User: The target is centrosomal protein CEP97: MKRKKVETDVLNLSGQNLNRIQLPLNLDPTTIILDKNNISKIENLQKCLNLKQLSVAGNRLVRMNGVSNLTNLTVLNLPNNSIVSIEGLKDLTSLAWLNLSGNSIKAIENLSGSINLRHLDLSDNSVSTLTDISNLQNLRTFLLHGNIITSLRTIPPCLPHSLCIFSLAENEILDMNEVAYLSCLPNLEQLSLMNNPCVLMTASTPYPF
The starting antibody Fv, numbered sequentially along its heavy chain (HC) and light chain (LC), is: VH: EVQLVESGGGLVQPGGSLRLSCAASGFTIRDYSMHWVRQAPGKGLEWVGLIYPEFNTEIYDPKFQDRATISADNSKNTAYLQMNSLRAEDTAVYYCARSELRSLAYWGQGTLVTVSS VL: DIQMTQSPSSLSASVGDRVTITCRASRDIMKFLNWYQQKPGKAPKVLIYYISKLYEGVPSRFSGSGSGTDYTLTISSLQPEDFATYYCLQSLKRPWTFGQGTKVEIK

Co-folded model of the target and the binder:
């Protein structure tokens, strides 16, 4: 296959009221931006062999599996869709930056091959528990604010020691004593637990169940 | 002691743009999610979106994603709503609010935006 | 998106009446149901969070109940200052969505 010469090849199709991904012929961009359209499916990208960065923010995606052949991706930006599960990342070994904020994800899964990931944003989903991502040894930023996590007992076995920035703001952590589980993260520089019940409710206002 | 003051409303032509401000006092906006809610005259409440100023992350109702941008300036303790391509149906009182325990506990007085030729 | 449906859309009541307002979610919203009161020309005011917890300063005549998809705000003995429009809000999932409102008017 012959590569097209593209040093600044950014294809920006944002805000064009697109219902499907439709690419101009004979383009081989390194960056595609499809933000703020009505796209429901990632498709028709299999010929974009040099694609490094893909953004499909603010669309109507329910699945993300159409990314699976984009093996050179380093940036995947899919916030503000309706994606229900993390999938299609198995062969994306160069992925360094993943944003899935504002979706409908319930489980942290299918990330074991994303060993070069430095930034993971799963904020504003429906995640209730942490799972083991300790093999992501390059991960520096993990955003989980606006989820429904109630317990930190799975720290430290679930989180990589590379982690520097960790947000759990606006979750449902009830027990302030669980903050101690985070003390085993040796590189942690920024932690947010703001707007959890454990920091907002007083001892004179017991939690109901 | 917690106060939120919206400003920047007024009369705007269709297709125009506005930038609304929400100046906060009595707390540091960096530590909270800051929300925008609007209400058309005689109508119900409609959530527009939010920002987490600490992480500069924004979430929008899909109805507004194409024309709204929420931002914050932590040094000024102020959140912003930029609205573009305004239409007659965007006429509303726009409120900012601070969330607490997944509820909108503190509200500004609102600022009226009227979109009319 | 999670749809919130309030009933009734309006009601007329007298001071001292027991008033109930219902709110139905299009799916289970767990404990993330709020109630707001709004008087004409004013910003909304939060009354209740987590289904049944009163915010500080809210009179005890207000109460909330419910689970799953069905929720109720009750005013046990309506006072003159309670004539207002009431909104429920689901705050489980963005976008946060309000019910359409229930106007409580003097009979």
């Amino acid at each position: 296959m012959k590569r097209k010469k593209v040093e600044t090849d950014v294809l920006n199709l944002s805000g064009q009221n697109l219902n499907r991904i439709q690419l101009p012929l004979n383009l081989d961009p390194t960056t595609i931006i499809l933000d703020k359209n009505n796209i429901s499916k990632i498709e028709n990208l299999q010929k974009c062999l040099n694609l490094k960065q893909l953004s499909v923010a603010g669309n109507r995606l329910v699945r993300m599996n159409g990314v699976s052949n984009l093996t050179n991706l380093t940036v995947l930006n899919l916030p503000n869709n309706s994606i229900v599960s993390i999938e299609g990342l198995k062969d994306l070994t160069s992925l360094a930056w993943l944003n899935l904020s504002g979706n409908s994800i319930k489980a942290i899964e299918n990330l074991s091959g994303s060993i070069n990931l430095r930034h993971l944003d799963l904020s504003d989903n429906s995640v209730s528990t942490l799972t083991d991502i300790s093999n992501l040894q390059n991960l520096r930023t993990f955003l989980l604010h606006g989820n429904i996590i109630t317990s930190l007992r799975t720290i430290p076995p679930c989180l990589p020691h590379s982690l520097c920035i960790f947000s759990l703001a606006e979750n449902e952590i009830l027990d302030m004593n669980e903050v101690a589980y985070l003390s085993c993260l040796p590189n942690l520089e920024q932690l947010s637990l703001m707007n959890n019940p454990c920091v907002l409710m007083t001892a004179s206002t017991p939690y109901p169940f | 002691e917690v106060q939120l003051v919206e400003s920047g409303g007024g009369l705007v032509q269709p297709g125009g743009s506005l930038r609304l401000s929400c100046a906060a006092s009595g707390f540091t906006i960096r530590d909270y999610s800051m929300h925008w809610v609007r209400q058309a005259p005689g109508k119900g409440l409609e959530w527009v979106g939010l920002i987490y100023p600490e992480f500069n992350t924004e979430i929008y109702d899909p109805k507004f994603q194409d024309r709204a941008t929420i931002s914050a300036d932590n040094s000024k303790n102020t959140a912003y709503l930029q609205m573009n391509s305004l239409r007659a149906e965007d006429t509303a009182v726009y409120y900012c609010a601070r969330s607490e325990l997944r509820s909108l506990a503190y509200w500004g007085q609102g600022t009226l935006v009227t979109v009319s030729s | 998106d999670i749809q919130m449906t309030q009933s009734p859309s309006s009601l007329s009541a007298s001071v001292g009446d027991r008033v109930t307002i219902t709110c139905r979610a299009s799916r289970d919203i767990m404990k993330f149901l709020n109630w707001y009161q709004q008087k004409p020309g004013k910003a909304p005011k939060v009354l209740i969070y987590y289904i049944s917890k009163l915010y500080e300063g809210v009179p005890s005549r207000f109460s909330g109940s419910g689970s799953g998809t069905d929720y109720t705000l009750t005013i046990s003995s309506l006072q003159p200052e309670d004539f207002a429009t009431y909104y429920c809000l689901q705050s489980l999932k963005r976008p946060w969505t309000f019910g359409q409102g229930t106007k409580v008017e003097i009979k």
All structures and binding effects here are computed, not measured.

In the first trial, is it correct to say that HC p.Phe55Met outperforms the starting design?

Advisor: Incorrect; it is predicted to underperform by far. In CDR-H2, phenylalanine lies against the target's Leu143, His145, Ser167 and Ser192. Methionine keeps only His145 and Ser167, and HC Glu54 loses its hydrogen bond to target Gln190. A flexible chain probably covers this patch less well than a broad ring.

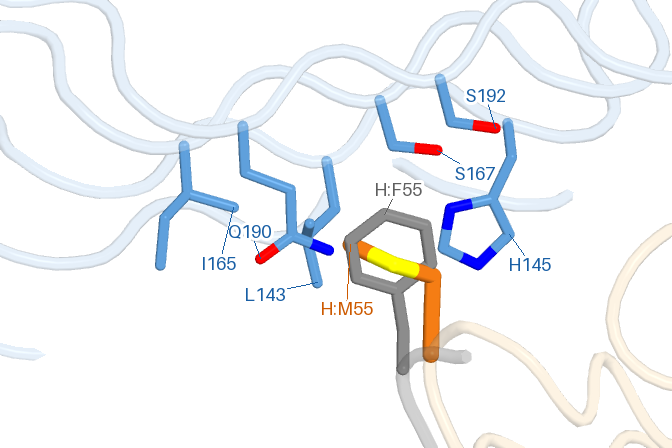
HC p.Phe55Met near Leu143 and His145, with the old side chain gray, the new one orange and target residues blue. These views use one predicted model apiece and draw its polar contacts as dashes; the text follows the consensus of the predictions, so the two can differ.

User: LC p.Tyr50Leu with LC p.Leu92Gly: good idea or bad idea for binding?

Advisor: Bad idea; predicted binding drops. Leucine cannot replace the CDR-L2 tyrosine's hydrogen bond to target Glu172, and glycine gives up a faint CDR-L3 contact with target Ile148. HC Arg102 also loses its salt bridge to Glu172. Either substitution could be responsible.

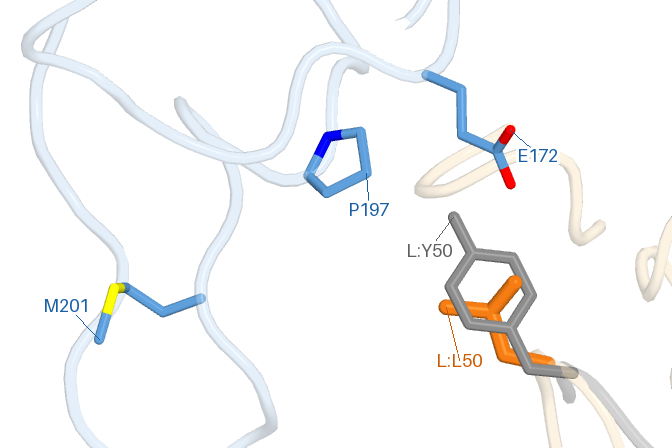
LC p.Tyr50Leu near target Glu172, Pro197 and Met201.

User: Is LC p.Phe32Leu a poorer binder than the incumbent?

Advisor: No, a roughly equivalent one in the model, so the incumbent stays. The CDR-L1 ring rests on target Ile148 and Glu172, which leucine only brushes. LC Lys31 loses its salt bridge to Glu172, and HC Tyr52 its hold on target Asp124. The contacts don't explain why this costs so little.

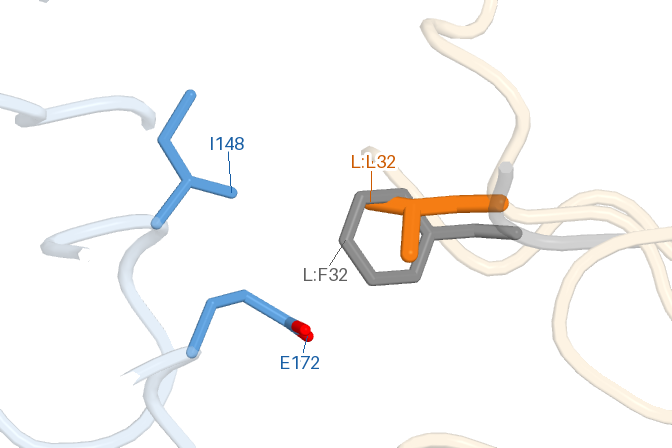
LC p.Phe32Leu near target Ile148 and Glu172.

User: Does HC p.Ile59Tyr with LC p.Arg94Lys outperform the incumbent?

Advisor: No; it is predicted to do far worse, with no reliable placement on the target. Both original residues touch target Asp124, and the CDR-L3 arginine forms salt bridges with it and Glu170. Tyrosine may crowd the site, or lysine may fail to span both acids.

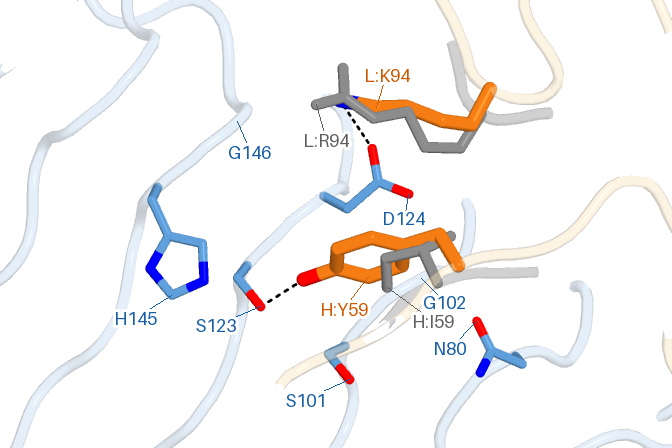
HC p.Ile59Tyr and LC p.Arg94Lys near target Asn80, Gly102 and Asp124.

User: HC p.Phe55Ser plus LC p.Arg94His: good or bad for binding?

Advisor: Bad; expected binding falls sharply, and the pose becomes uncertain. Serine removes the ring covering target Leu143 and His145, while histidine, short and mostly neutral, is a poor stand-in for arginine at Asp124 and Glu170. Their effects cannot be separated.

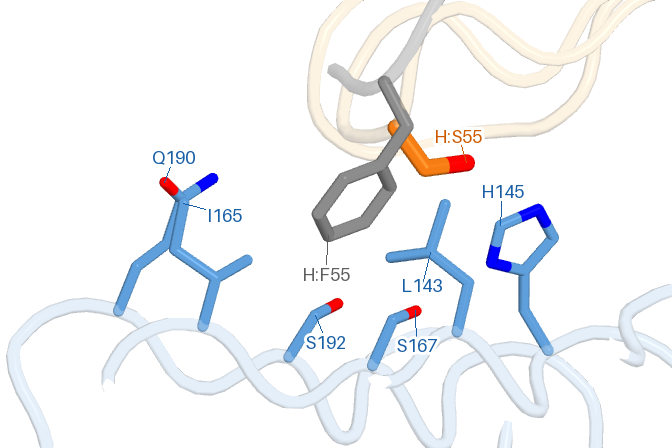
HC p.Phe55Ser, laid onto the earlier design's pose, near target Leu143 and His145.

User: Is LC p.Lys93Glu a poorer binder than the incumbent?

Advisor: No, it is a better predicted binder and becomes the incumbent. The CDR-L3 lysine donates a hydrogen bond to target Ser104, whereas glutamate only grazes Ser104, Lys106 and Ser126. No firm new contact explains the gain, though a negative charge may be more welcome near Lys106.

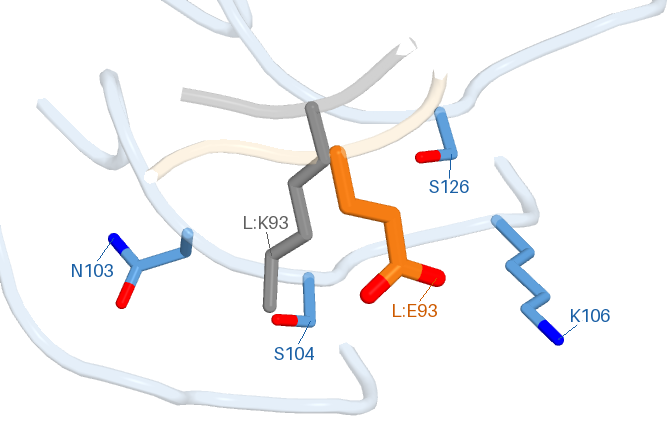
LC p.Lys93Glu near target Ser104, Lys106 and Ser126.

User: Is it correct that LC p.Lys53Asn outperforms this incumbent?

Advisor: Incorrect; it underperforms in the prediction. This CDR-L2 lysine just reaches target Pro208, and asparagine makes no lasting contact. LC Leu92 settles onto target Ile148, but LC Lys31 and LC Tyr50 lose their bonds to target Glu172, suggesting an indirect cost.

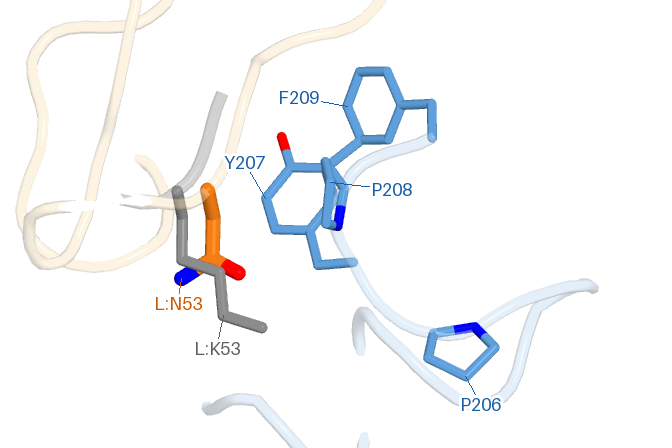
LC p.Lys53Asn near target Pro206, Tyr207, Pro208 and Phe209.

User: What about HC p.Phe55Asn, good idea or bad?

Advisor: Bad idea; modelled binding drops steeply, with no dependable pose. A small polar amide probably cannot replace the ring's packing against target Leu143, His145 and Ser167.

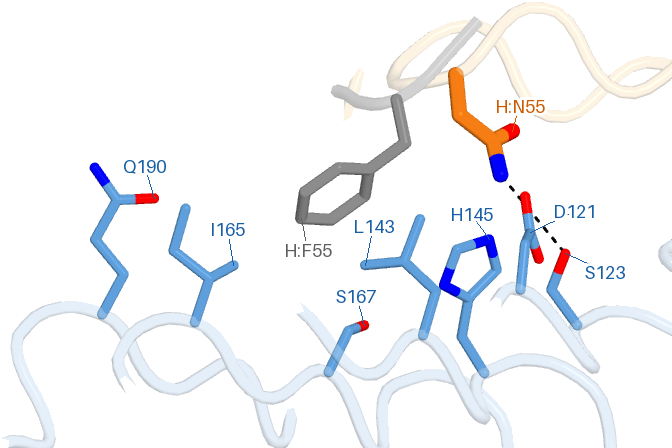
HC p.Phe55Asn near target Leu143, His145 and Ser167.

User: Does LC p.Phe32Val make a poorer binder?

Advisor: Yes, a far poorer one by prediction. Valine loses the ring's contacts with target Ile148 and Glu172, and LC Lys31 and LC Tyr50 also let go of Glu172, although HC Arg102 gains packing on Ile148. Leucine, tolerated earlier, still reaches this patch; valine seems too short.

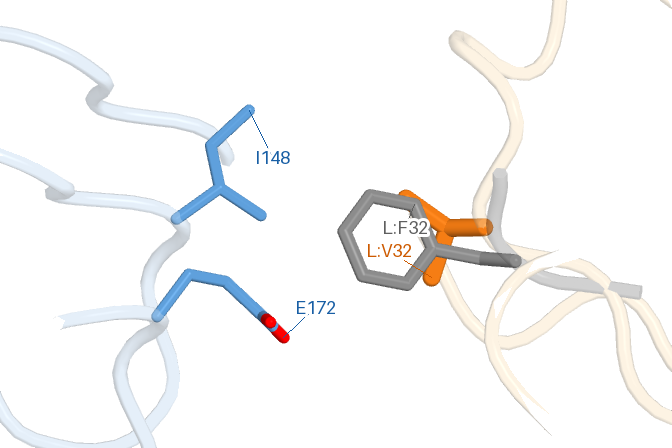
LC p.Phe32Val near target Ile148 and Glu172.

User: Would HC p.Tyr52Leu outperform the incumbent?

Advisor: No; it is computed to be much worse and cannot be placed with confidence. The CDR-H2 tyrosine lies against target His145, and branched leucine may not reproduce the fit of a flat ring.

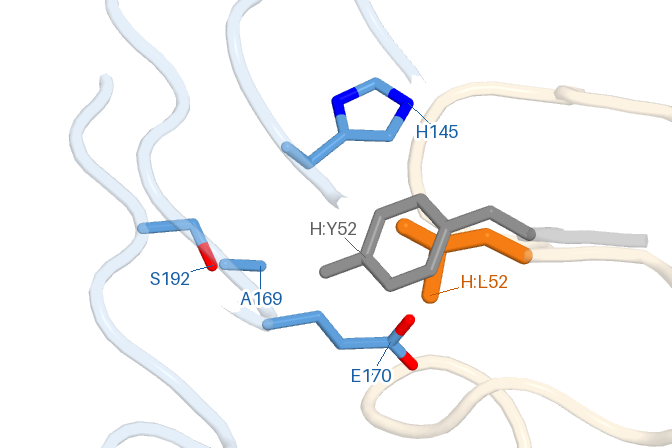
HC p.Tyr52Leu near target His145, Ala169 and Glu170.

User: HC p.Ser33Glu with HC p.Leu101Tyr: good idea or bad?

Advisor: Bad idea; predicted binding falls a long way, leaving no trustworthy pose. The CDR-H1 serine hydrogen-bonds to target Glu170, which glutamate might repel. The CDR-H3 leucine nestles against target Pro197, Leu200 and Met201, where tyrosine might be too bulky. Either could account for it.

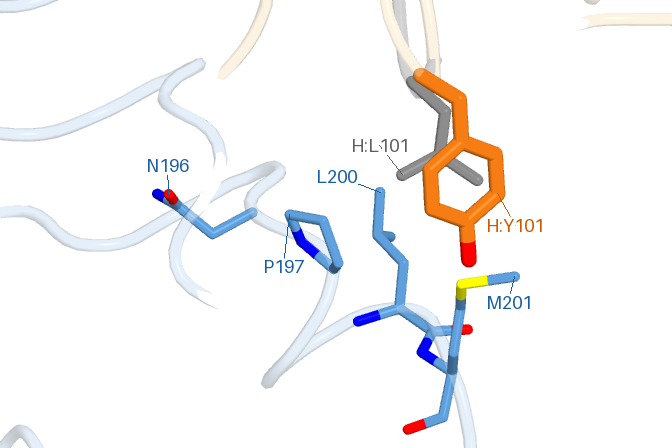
HC p.Leu101Tyr, laid onto the earlier design's pose, near target Pro197, Leu200 and Met201.

User: Is HC p.Glu58Ile with LC p.Tyr50Lys a poorer binder?

Advisor: No, it is predicted to be better, and both substitutions carry forward. Lysine replaces tyrosine's hydrogen bond and packing at target Glu172 with a salt bridge. In CDR-H2, isoleucine removes a charge while keeping the backbone hydrogen bond to target Asn80. HC Glu54 also gains a hydrogen bond to target Ser192. The charge pairing is a plausible cause, but neither substitution is tested alone.

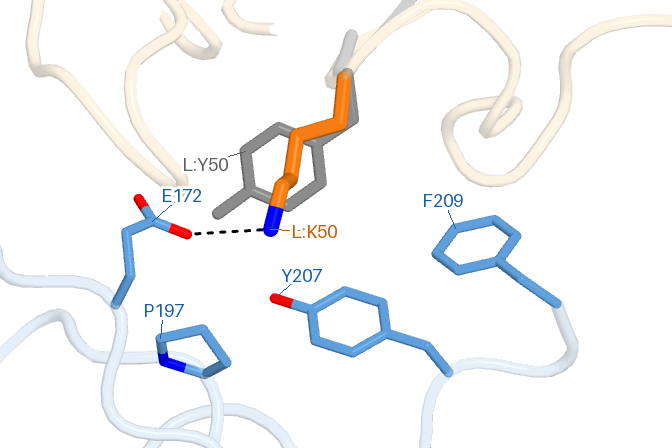
LC p.Tyr50Lys near target Glu172 and Pro197.

User: Is it correct to say that HC p.Ser99Arg outperforms the incumbent?

Advisor: Correct; it does better in the model and takes over. The CDR-H3 serine hydrogen-bonds to target Glu170. Arginine forms salt bridges with both Asp124 and Glu170, bonds to the Glu170 backbone and keeps the backbone link to Asn195. Its length and charge appear to suit this acidic pair, even though LC Arg94 relinquishes Asp124.

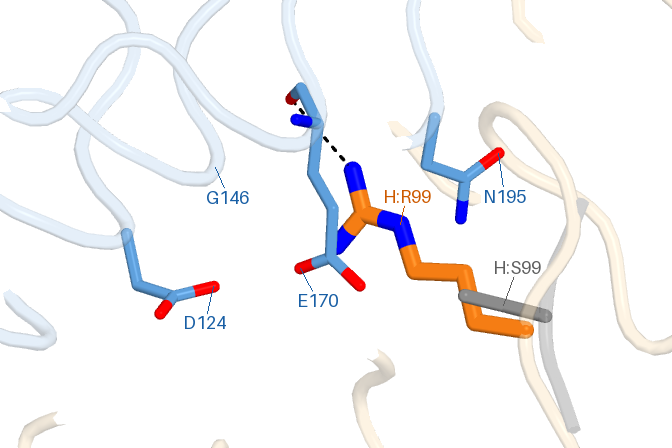
HC p.Ser99Arg near target Asp124, Glu170 and Asn195.

User: HC p.Tyr52Ser: good or bad for binding?

Advisor: Bad; expected binding drops. Tyrosine now rests on target His145, Ala169 and Glu170, whereas serine scarcely reaches His145. HC Arg99 also loses its bond to the Glu170 backbone. As with leucine, the missing ring is the likely cost.

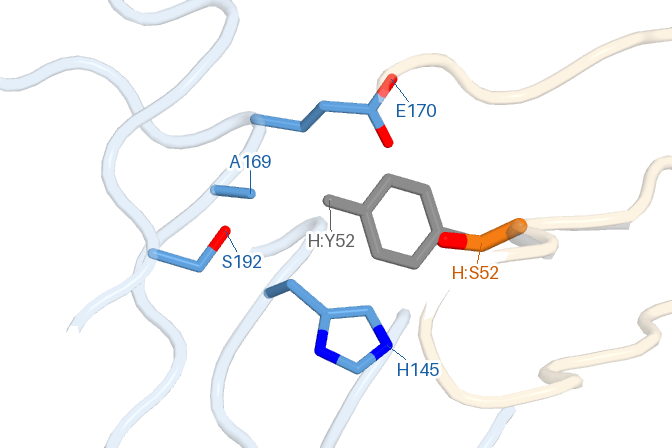
HC p.Tyr52Ser near target His145, Ala169 and Glu170.

User: Is HC p.Phe55Gln with LC p.Arg94Leu a poorer binder?

Advisor: Yes, a much poorer predicted binder. Glutamine keeps target Leu143 and His145 but loses Ile165 and Ser167. The arginine now hydrogen-bonds to the backbone of target Asn80, Asn81 and Gly102; leucine cannot, and leans on Asp124 instead. HC Ile58 also loses its bond to Asn80. Both substitutions may contribute.

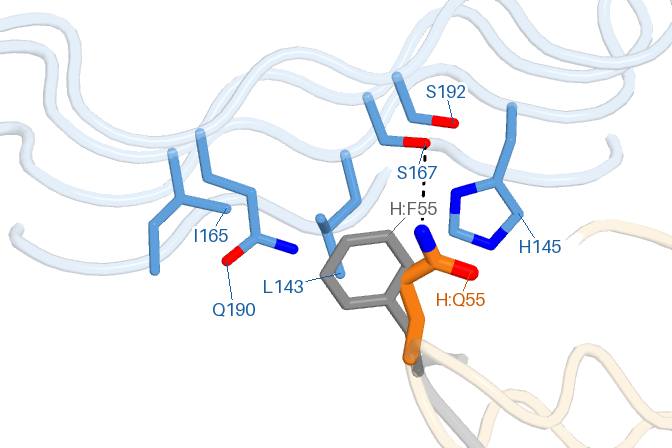
HC p.Phe55Gln near target Leu143, His145, Ile165 and Ser167.

User: Which design is best overall, and what does this target want?

Advisor: The best carries HC p.Glu58Ile, HC p.Ser99Arg, LC p.Tyr50Lys and LC p.Lys93Glu, and is predicted to bind far better than the start.

Its sequence is: VH: EVQLVESGGGLVQPGGSLRLSCAASGFTIRDYSMHWVRQAPGKGLEWVGLIYPEFNTIIYDPKFQDRATISADNSKNTAYLQMNSLRAEDTAVYYCARRELRSLAYWGQGTLVTVSS VL: DIQMTQSPSSLSASVGDRVTITCRASRDIMKFLNWYQQKPGKAPKVLIYKISKLYEGVPSRFSGSGSGTDYTLTISSLQPEDFATYYCLQSLERPWTFGQGTKVEIK

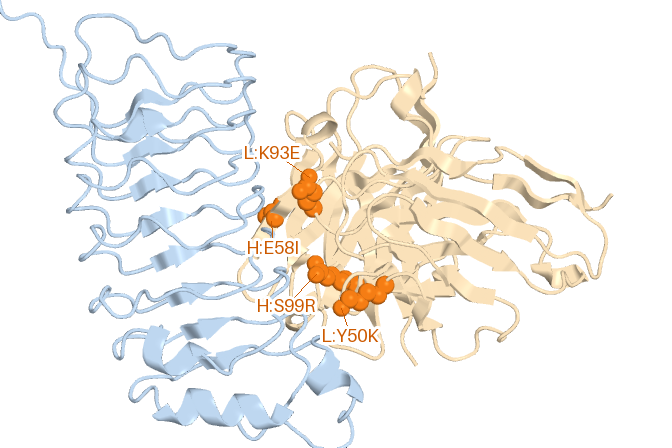
The final complex, with the target pale blue, the binder pale orange and side chains that differ from the start as orange spheres.

The predictions favor positive charges facing the target's acids: HC Arg99 at Asp124 and Glu170 and, less certainly, LC Lys50 at Glu172. Near target Lys106, they prefer glutamate to lysine at LC 93.

They also favor aromatic rings around target His145, with HC Phe55 extending over Leu143, Ile165 and Ser167, and HC Tyr52 over Ala169 and Glu170. LC 32 needs a hydrophobic side chain long enough to reach target Ile148. LC Arg94, by the target's Asn80 loop, and HC Leu101, against its Pro197 and Leu200, look worth keeping, though neither is changed alone.

On this evidence, avoid nonaromatic replacements at HC 52 and HC 55, valine at LC 32 and asparagine at LC 53.